The starting design was a 91-residue helical minibinder that lay with its second and third helices against the bacterial toxin HicA, part of a toxin-antitoxin system. All structures and binding outcomes described here came from computation, and none was measured.

The target: MDKRSVEKGLQKKGFVKDGGDHHYFVYFSMEGKKTPVKTKTSHGSSKYKTLGAPLIAQMARQCKLTKQEFTDLIECPLSQKKYEEQLLDQEII

The starting design: PSEKELRRRRMKRIIKKLKKIVKKAKTAEKKAMEKLTEEYDDLLEDFEEAVGGEEGELYKEVLKIVDEFDEVYQAFEKRQRKLKRLLKLLQ

Predicted complex (target, then binder):
Amino acid sequence: MDKRSVEKGLQKKGFVKDGGDHHYFVYFSMEGKKTPVKTKTSHGSSKYKTLGAPLIAQMARQCKLTKQEFTDLIECPLSQKKYEEQLLDQEII
Amino acid sequence: PSEKELRRRRMKRIIKKLKKIVKKAKTAEKKAMEKLTEEYDDLLEDFEEAVGGEEGELYKEVLKIVDEFDEVYQAFEKRQRKLKRLLKLLQ
Repeated sequence: MDKRSVEKGLQKKGFVKDGGDHHYFVYFSMEGKKTPVKTKTSHGSSKYKTLGAPLIAQMARQCKLTKQEFTDLIECPLSQKKYEEQLLDQEII
Repeated sequence: PSEKELRRRRMKRIIKKLKKIVKKAKTAEKKAMEKLTEEYDDLLEDFEEAVGGEEGELYKEVLKIVDEFDEVYQAFEKRQRKLKRLLKLLQ
């Protein structure tokens, strides 16, 4: 997965760049409430256009998703609404 | 107070101390796991930089480690939710 596409996909699904650190993304609920769910893109890695499988797994875990669910979130089949419902069902938020 | 009431008061004090220990254990696990996960994540990032996109046997070994860590992490999160719920019921 392309790093820039992942960052854009996150922002389309309710993640917002942290005001104090541009490589962290924090999930805000559909009601606009800051949640404890956050993920980061790799530190200092503007050199890498593509995120490898280990880093995809890392971000998926941080988003409280399986690797496939994370791919679905970024590539659109998993909506923000469904993602938030899943977080609520797991009592993460 | 009766002997029966004194035993009940003693039992209540012991239960309160037990609840405090469980809460401390939950907090200690969370703190340790968050710290280790941060170190783990930093090492994964270092590994990806070092491998430079090449996928050999060491890369496959790291993928197995990632799968194992994800299982450990999921178990940790389930325990945290169980302990949170238990401590709520014991209030």

The binder's second helix presented an acidic face. D41 formed a salt bridge with target R61, D42 and E45 paired with target K40, and E48 lay against target G52 and L55. On its third helix, Y59, L63 and V66 gathered around target P54, while F69 and Y73 rested on target R61. Each trial introduced mutations into the best design so far, the reference, and was judged against it.

The first trial changed E to W at position 45 and E to H at position 48, and the variant was predicted to bind more weakly. Binder E45 had paired with target K40 and hydrogen bonded to Q58, while E48 had bonded to the target's backbone at G52. The variant could not be placed reliably, so what the new rings did was unknown.

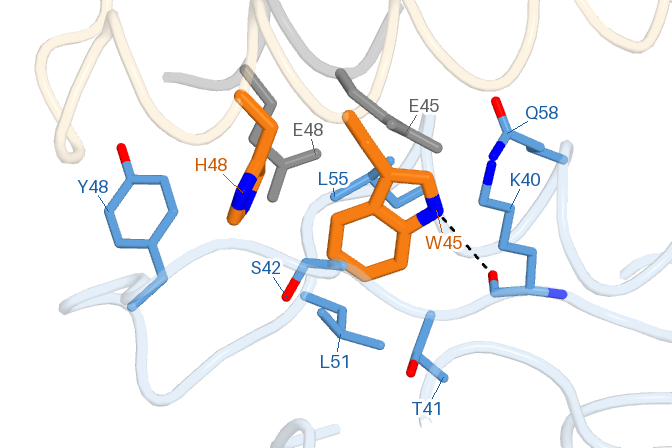
Binder mutations E to W at 45 and E to H at 48 near target K40, L55 and Q58, with old side chains gray, new ones orange and target residues blue. These views use one predicted model apiece and draw its polar contacts as dashes; only those that persist from model to model count as bonds in the text.

Trial 2 combined E to W at position 45 with Y to F at position 73, and was expected to give a much weaker binder. It removed the charge facing target K40 and the hydroxyl of a ring lying on target R61. Again the docking was too uncertain to explain the result.

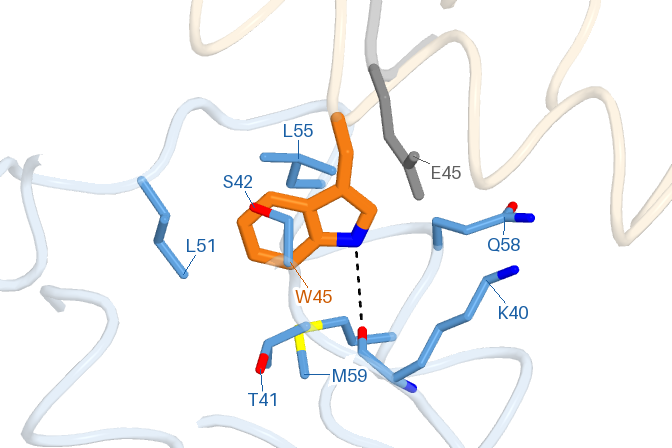
E to W at binder position 45, with target K40, S42, L55 and Q58.

In trial 3, E to H at position 48 with Y to F at position 73 underperformed in silico. Binder E45 was intact this time, yet no dependable arrangement emerged, and neither mutation could be singled out.

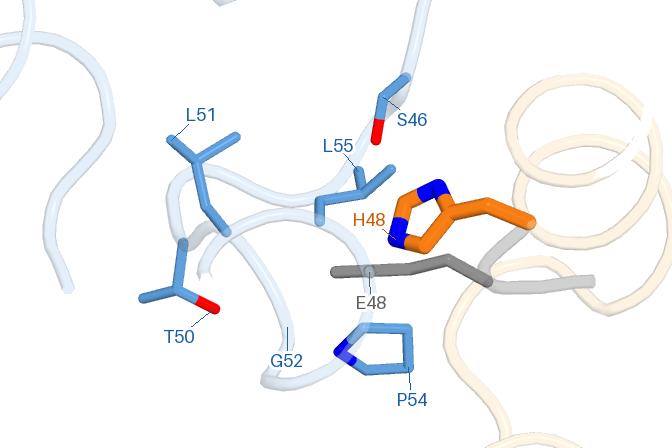
E to H at binder position 48, with target T50, G52 and L55.

Trial 4 paired E to H at position 48 with G to A at position 53, which was predicted to be neutral. The histidine kept the contact with target L55, added one with target Y48, and hydrogen bonded to the target's backbone at T50 instead of G52. The alanine, in a binder loop, only grazed the target. This looked like an even exchange, and the starting design remained the reference.

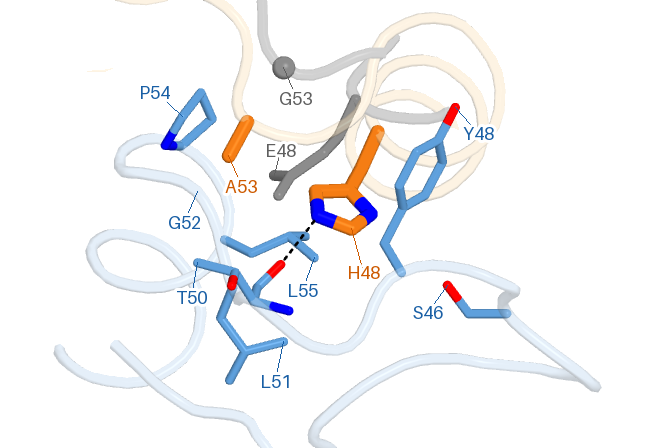
E to H at binder position 48 and G to A at 53, with target Y48, T50, G52 and L55.

Trial 5 changed K to A at position 20, E to W at 45, E to H at 48 and L to K at 89, and the result was expected to be a stronger binder. The tryptophan gave up the salt bridge but spread across target K40, T41, S42, H43 and L55, still hydrogen bonding to Q58. An indole suits such a patch, offering a broad nonpolar face and a hydrogen bond donor. Binder H48 lay against target Y48 and L55.

The same two rings had fared poorly in trial 1, and the additional mutations at 20 and 89 had no steady contact with the target. They may have acted through the binder's fold, but the contacts could not explain the difference. All four mutations entered the reference.

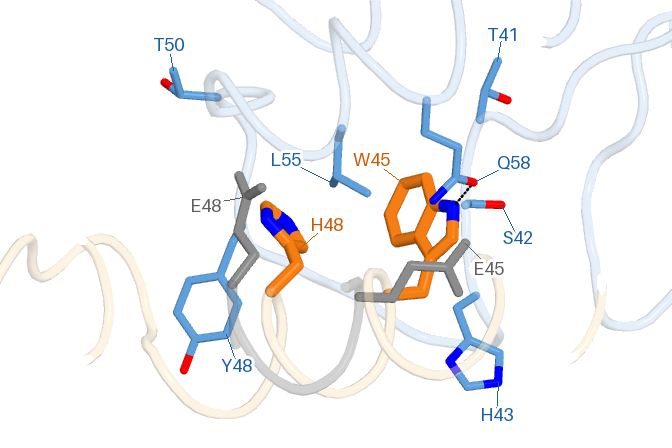
E to W at binder position 45 and E to H at 48, with target T41, S42, H43, Y48, L55 and Q58.

Trial 6 made W to E at position 45, D to E at 46, H to E at 48 and R to K at 85, a set predicted to be strongly deleterious. The restored glutamates recovered their bonds to target K40 and G52, but the tryptophan's broad packing vanished and the binder shifted. Positions 46 and 85 had only skimmed the target, which suggested that losing the rings mattered most.

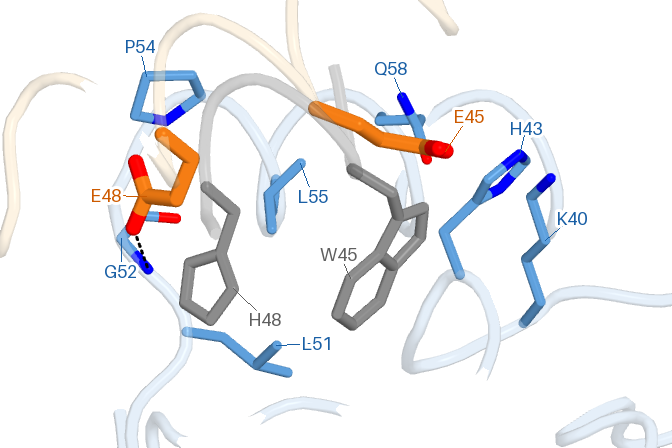
W to E at binder position 45 and H to E at 48, with target K40, H43, G52 and L55.

With E to K at position 77 and R to V at position 85, trial 7 was predicted to bind far more weakly. Binder E77 had formed a salt bridge with target K64, and a lysine there could plausibly have been repelled. The valine lost a faint contact with target E91. The binder also moved, separating its W45 from target H43 and Q58, and its F69 from target R61.

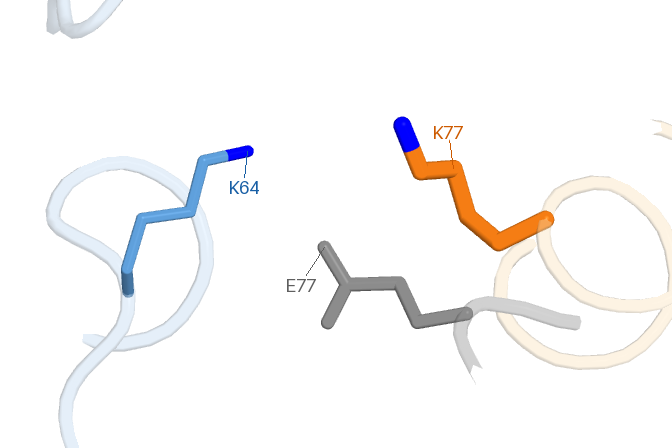
E to K at binder position 77, with target K64.

Trial 8 changed V to Y at position 51 and G to A at position 53, and outperformed the reference in silico. Both loop positions had lacked steady target contacts. Now the tyrosine brushed target Y48, the alanine brushed target T50 and G52, and binder H48 gained a hydrogen bond to target S46. Such light contacts explained little, though replacing a glycine may have steadied the loop. Both mutations were carried forward.

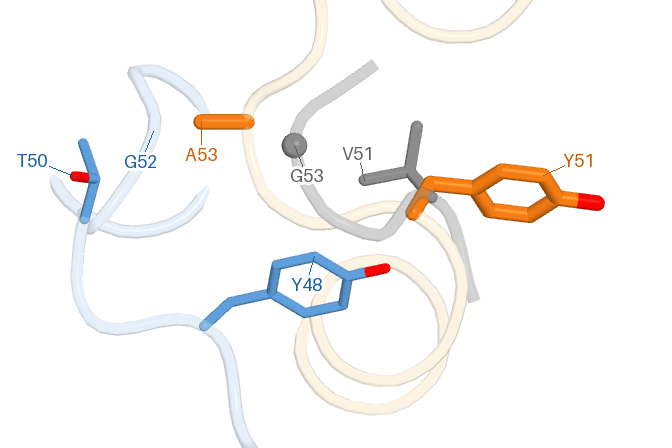
V to Y at binder position 51 and G to A at 53, with target Y48, T50 and G52.

In trial 9, E to N at position 49, G to W at 52, Y to A at 59 and D to Y at 70 were together predicted to be very harmful. The shorter N49 kept a hydrogen bond to target S46 but stopped packing there and on H43. Binder A59 lost the tyrosine's hold on target A53 and P54, and the new tryptophan found no lasting partner. Binder Y70 reached target R61, apparently too little to offset the losses.

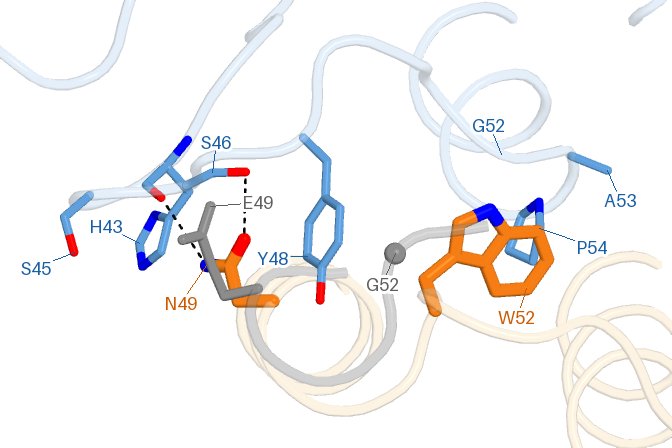
E to N at binder position 49 and G to W at 52, with target H43, S46 and Y48.

Trial 10 brought E to D at position 29 and Y to F at position 73, and was predicted to bind more tightly. The phenylalanine lay on target R61 as the tyrosine had, so that contact needed no hydroxyl, while binder D29 stayed off the interface. Binder L44 gained packing on target P54 and binder K84 paired with target E91, although the bridge to target K64 disappeared. The contacts offered no clear cause, and F73 had also appeared in the unfavorable trials 2 and 3. This variant became the reference.

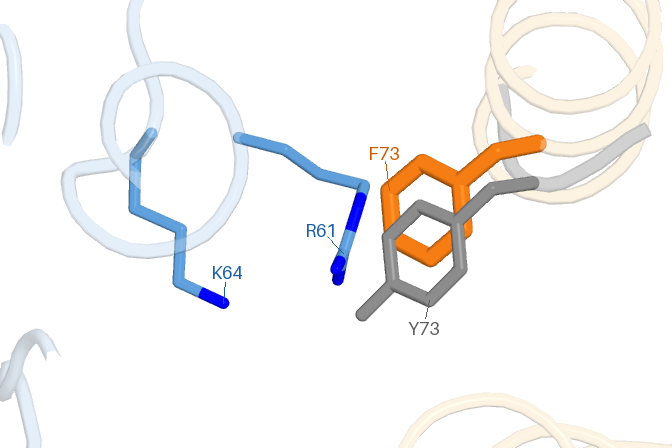
Y to F at binder position 73, with target R61 and K64.

Trial 11 changed D to Q at position 41, L to Y at 44, F to Q at 69 and F to Y at 73, and was expected to yield a far weaker binder. The neutral Q41 lost the salt bridge to target R61 and turned toward K40, while binder Q69 no longer covered R61. The bulkier Y44 reached target L55 and Q58, and binder W45 lost touch with target K40, H43 and Q58. Both the weakened hold on the arginine and the disturbed tryptophan could have contributed.

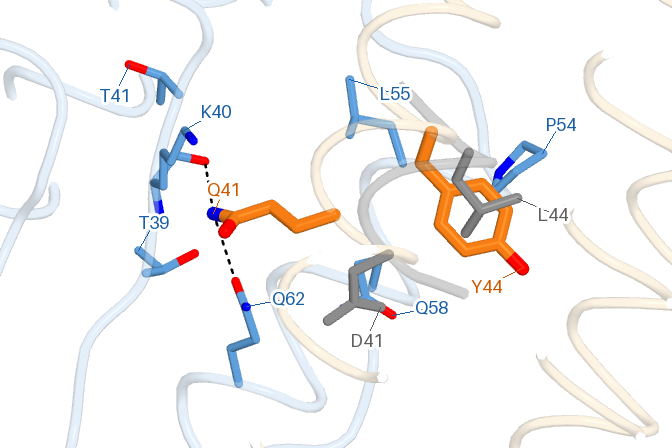
D to Q at binder position 41 and L to Y at 44, with target K40, P54, L55, Q58 and Q62.

Trial 12, E to D at position 54 with F to V at position 69, underperformed badly in silico. Position 54 made no steady contact before or after. The valine, however, lost the phenylalanine's packing on target R61, and the bridge to target E91 went too. An aromatic ring offers arginine a flat surface that valine cannot, making position 69 the likelier cause.

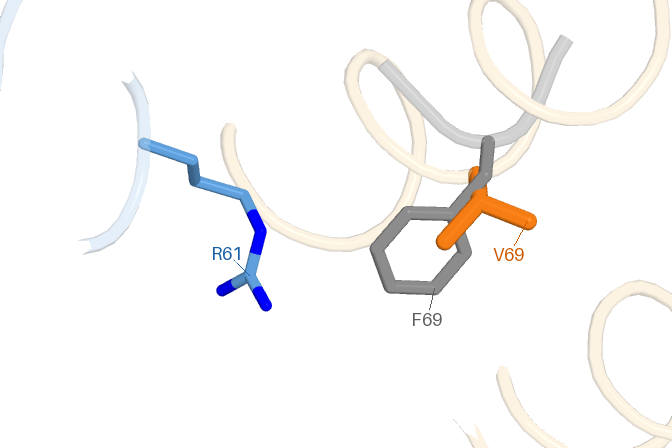
F to V at binder position 69, with target R61.

Trial 13 combined E to Q at position 39, D to A at 41, H to W at 48 and R to K at 81, and was predicted to be deleterious. Positions 39 and 81 stayed clear of the target. The new tryptophan packed widely, including on target S46, Y48 and L55, but binder W45 lost target H43 and Q58, and the alanine gave up the bonds to target R61 and Q62. A larger footprint at 48 seemed unable to repay those losses.

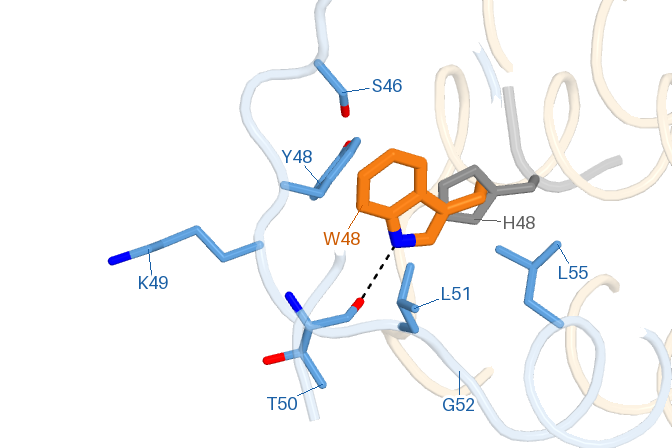
H to W at binder position 48, with target S46, Y48, L51 and L55.

Y to L at position 59 and V to A at position 62, in trial 14, were predicted to be harmless. The leucine still packed on target P54, and although the alanine fell short of it, binder L63 gained contact with target A53. Nonpolar cover of the proline apparently did not require a ring. With no clear gain, the reference stood.

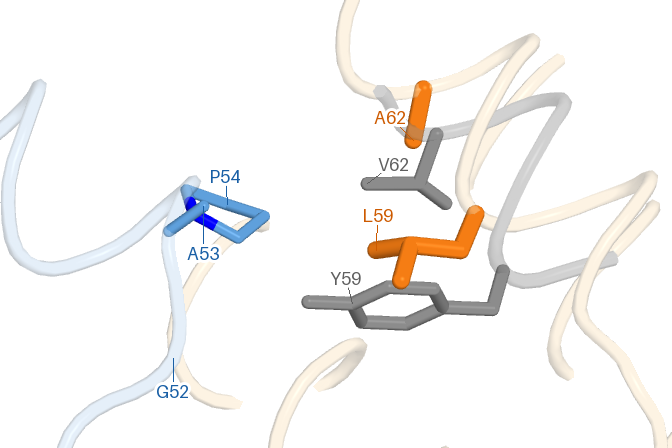
Y to L at binder position 59 and V to A at 62, with target A53 and P54.

Trial 15 made D to Q at position 41 and H to Y at position 48, and was expected to give a weaker binder. The tyrosine added hydrogen bonds to the target's backbone at S46 and K49, but the glutamine lost the bridge to target R61, and binder W45 slipped off target K40, H43 and Q58. As in trial 13, a bigger ring came with the loss of binder D41, so their effects could not be separated.

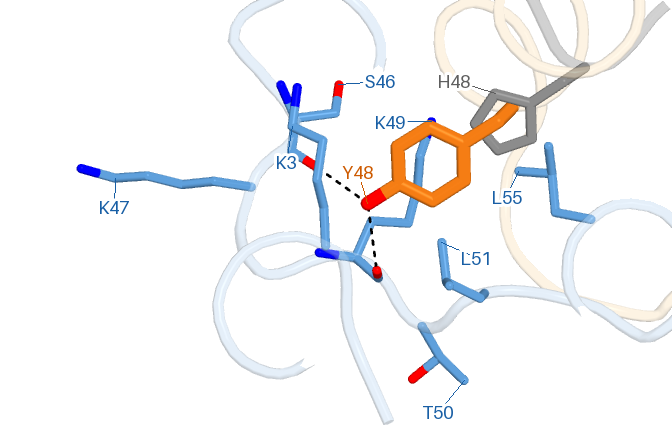
H to Y at binder position 48, with target S46, K49, L51 and L55.

In trial 16, W to T at position 45 and Y to V at position 59 were predicted to be harmful. The threonine made only glancing contact with the target's K40, H43 and Q58, and the valine no longer reached target P54. Both side chains were probably too short for the surfaces they faced.

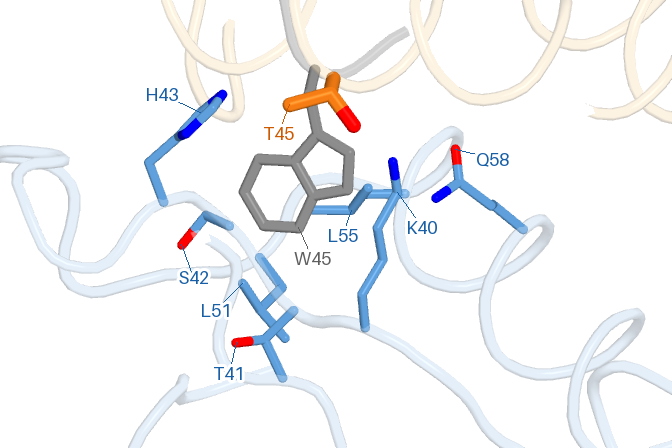
W to T at binder position 45, with target K40, H43, L55 and Q58.

Trial 17 changed W to E at position 45, H to E at 48, Y to S at 51 and D to P at 70, and was predicted to bind much more weakly. As in trial 6, the glutamates regained their bonds to target K40 and G52 at the cost of the rings' wider packing. The serine lost a light touch on target Y48, and the proline may have distorted the binder's third helix.

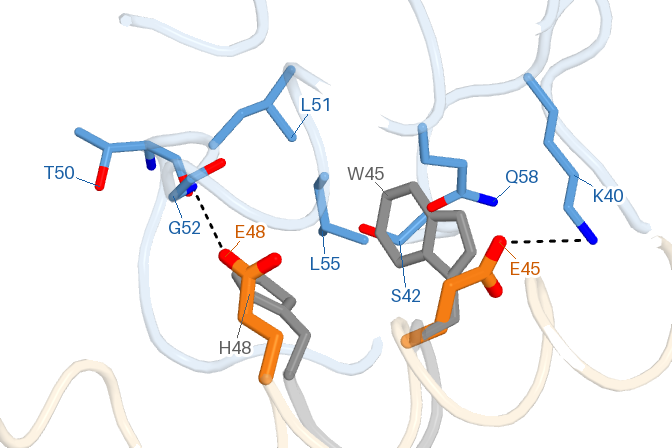
W to E at binder position 45 and H to E at 48, with target K40, S42, G52 and L55.

The best design overall was therefore the one from trial 10, which had a confidently modelled interface and was predicted to bind far more tightly than the start. It carried A20, D29, W45, H48, Y51, A53, F73 and K89.

The final design: PSEKELRRRRMKRIIKKLKAIVKKAKTADKKAMEKLTEEYDDLLWDFHEAYGAEEGELYKEVLKIVDEFDEVFQAFEKRQRKLKRLLKKLQ

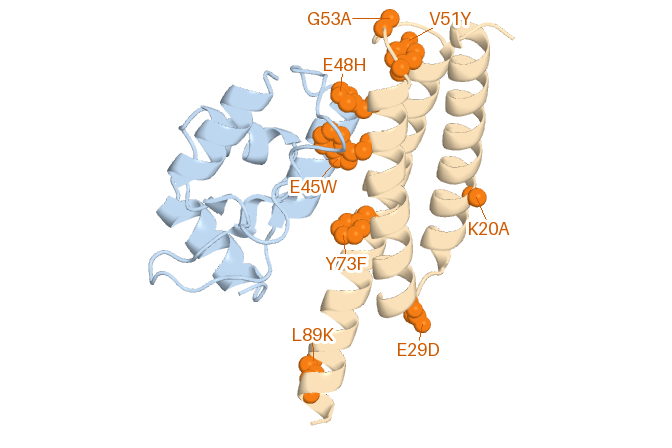
The final complex, with the target pale blue, the binder pale orange and side chains that differ from the start as orange spheres.

The predictions favored a tryptophan at binder position 45, covering the target from K40 to H43 along with L51 and L55, and a histidine at 48 against target Y48 and L55, although this pair was helpful only in the company of other mutations. Around target R61 they favored aspartate at 41 and aromatic rings at 69 and 73. Binder D42 and K84 supplied complementary charges for target K40 and E91. Target P54 was covered by nonpolar side chains at 44, 59, 62, 63 and 66, with leucine at 59 and alanine at 62 tolerated together.

Mostly on the evidence of combined mutations, the predictions argued against neutralizing position 41, shrinking 45, cutting 59 down to valine or alanine, removing the ring at 69, and placing lysine at 77 or proline at 70. They also counseled against added bulk at 44 or 48 when it came at the expense of the tryptophan's contacts.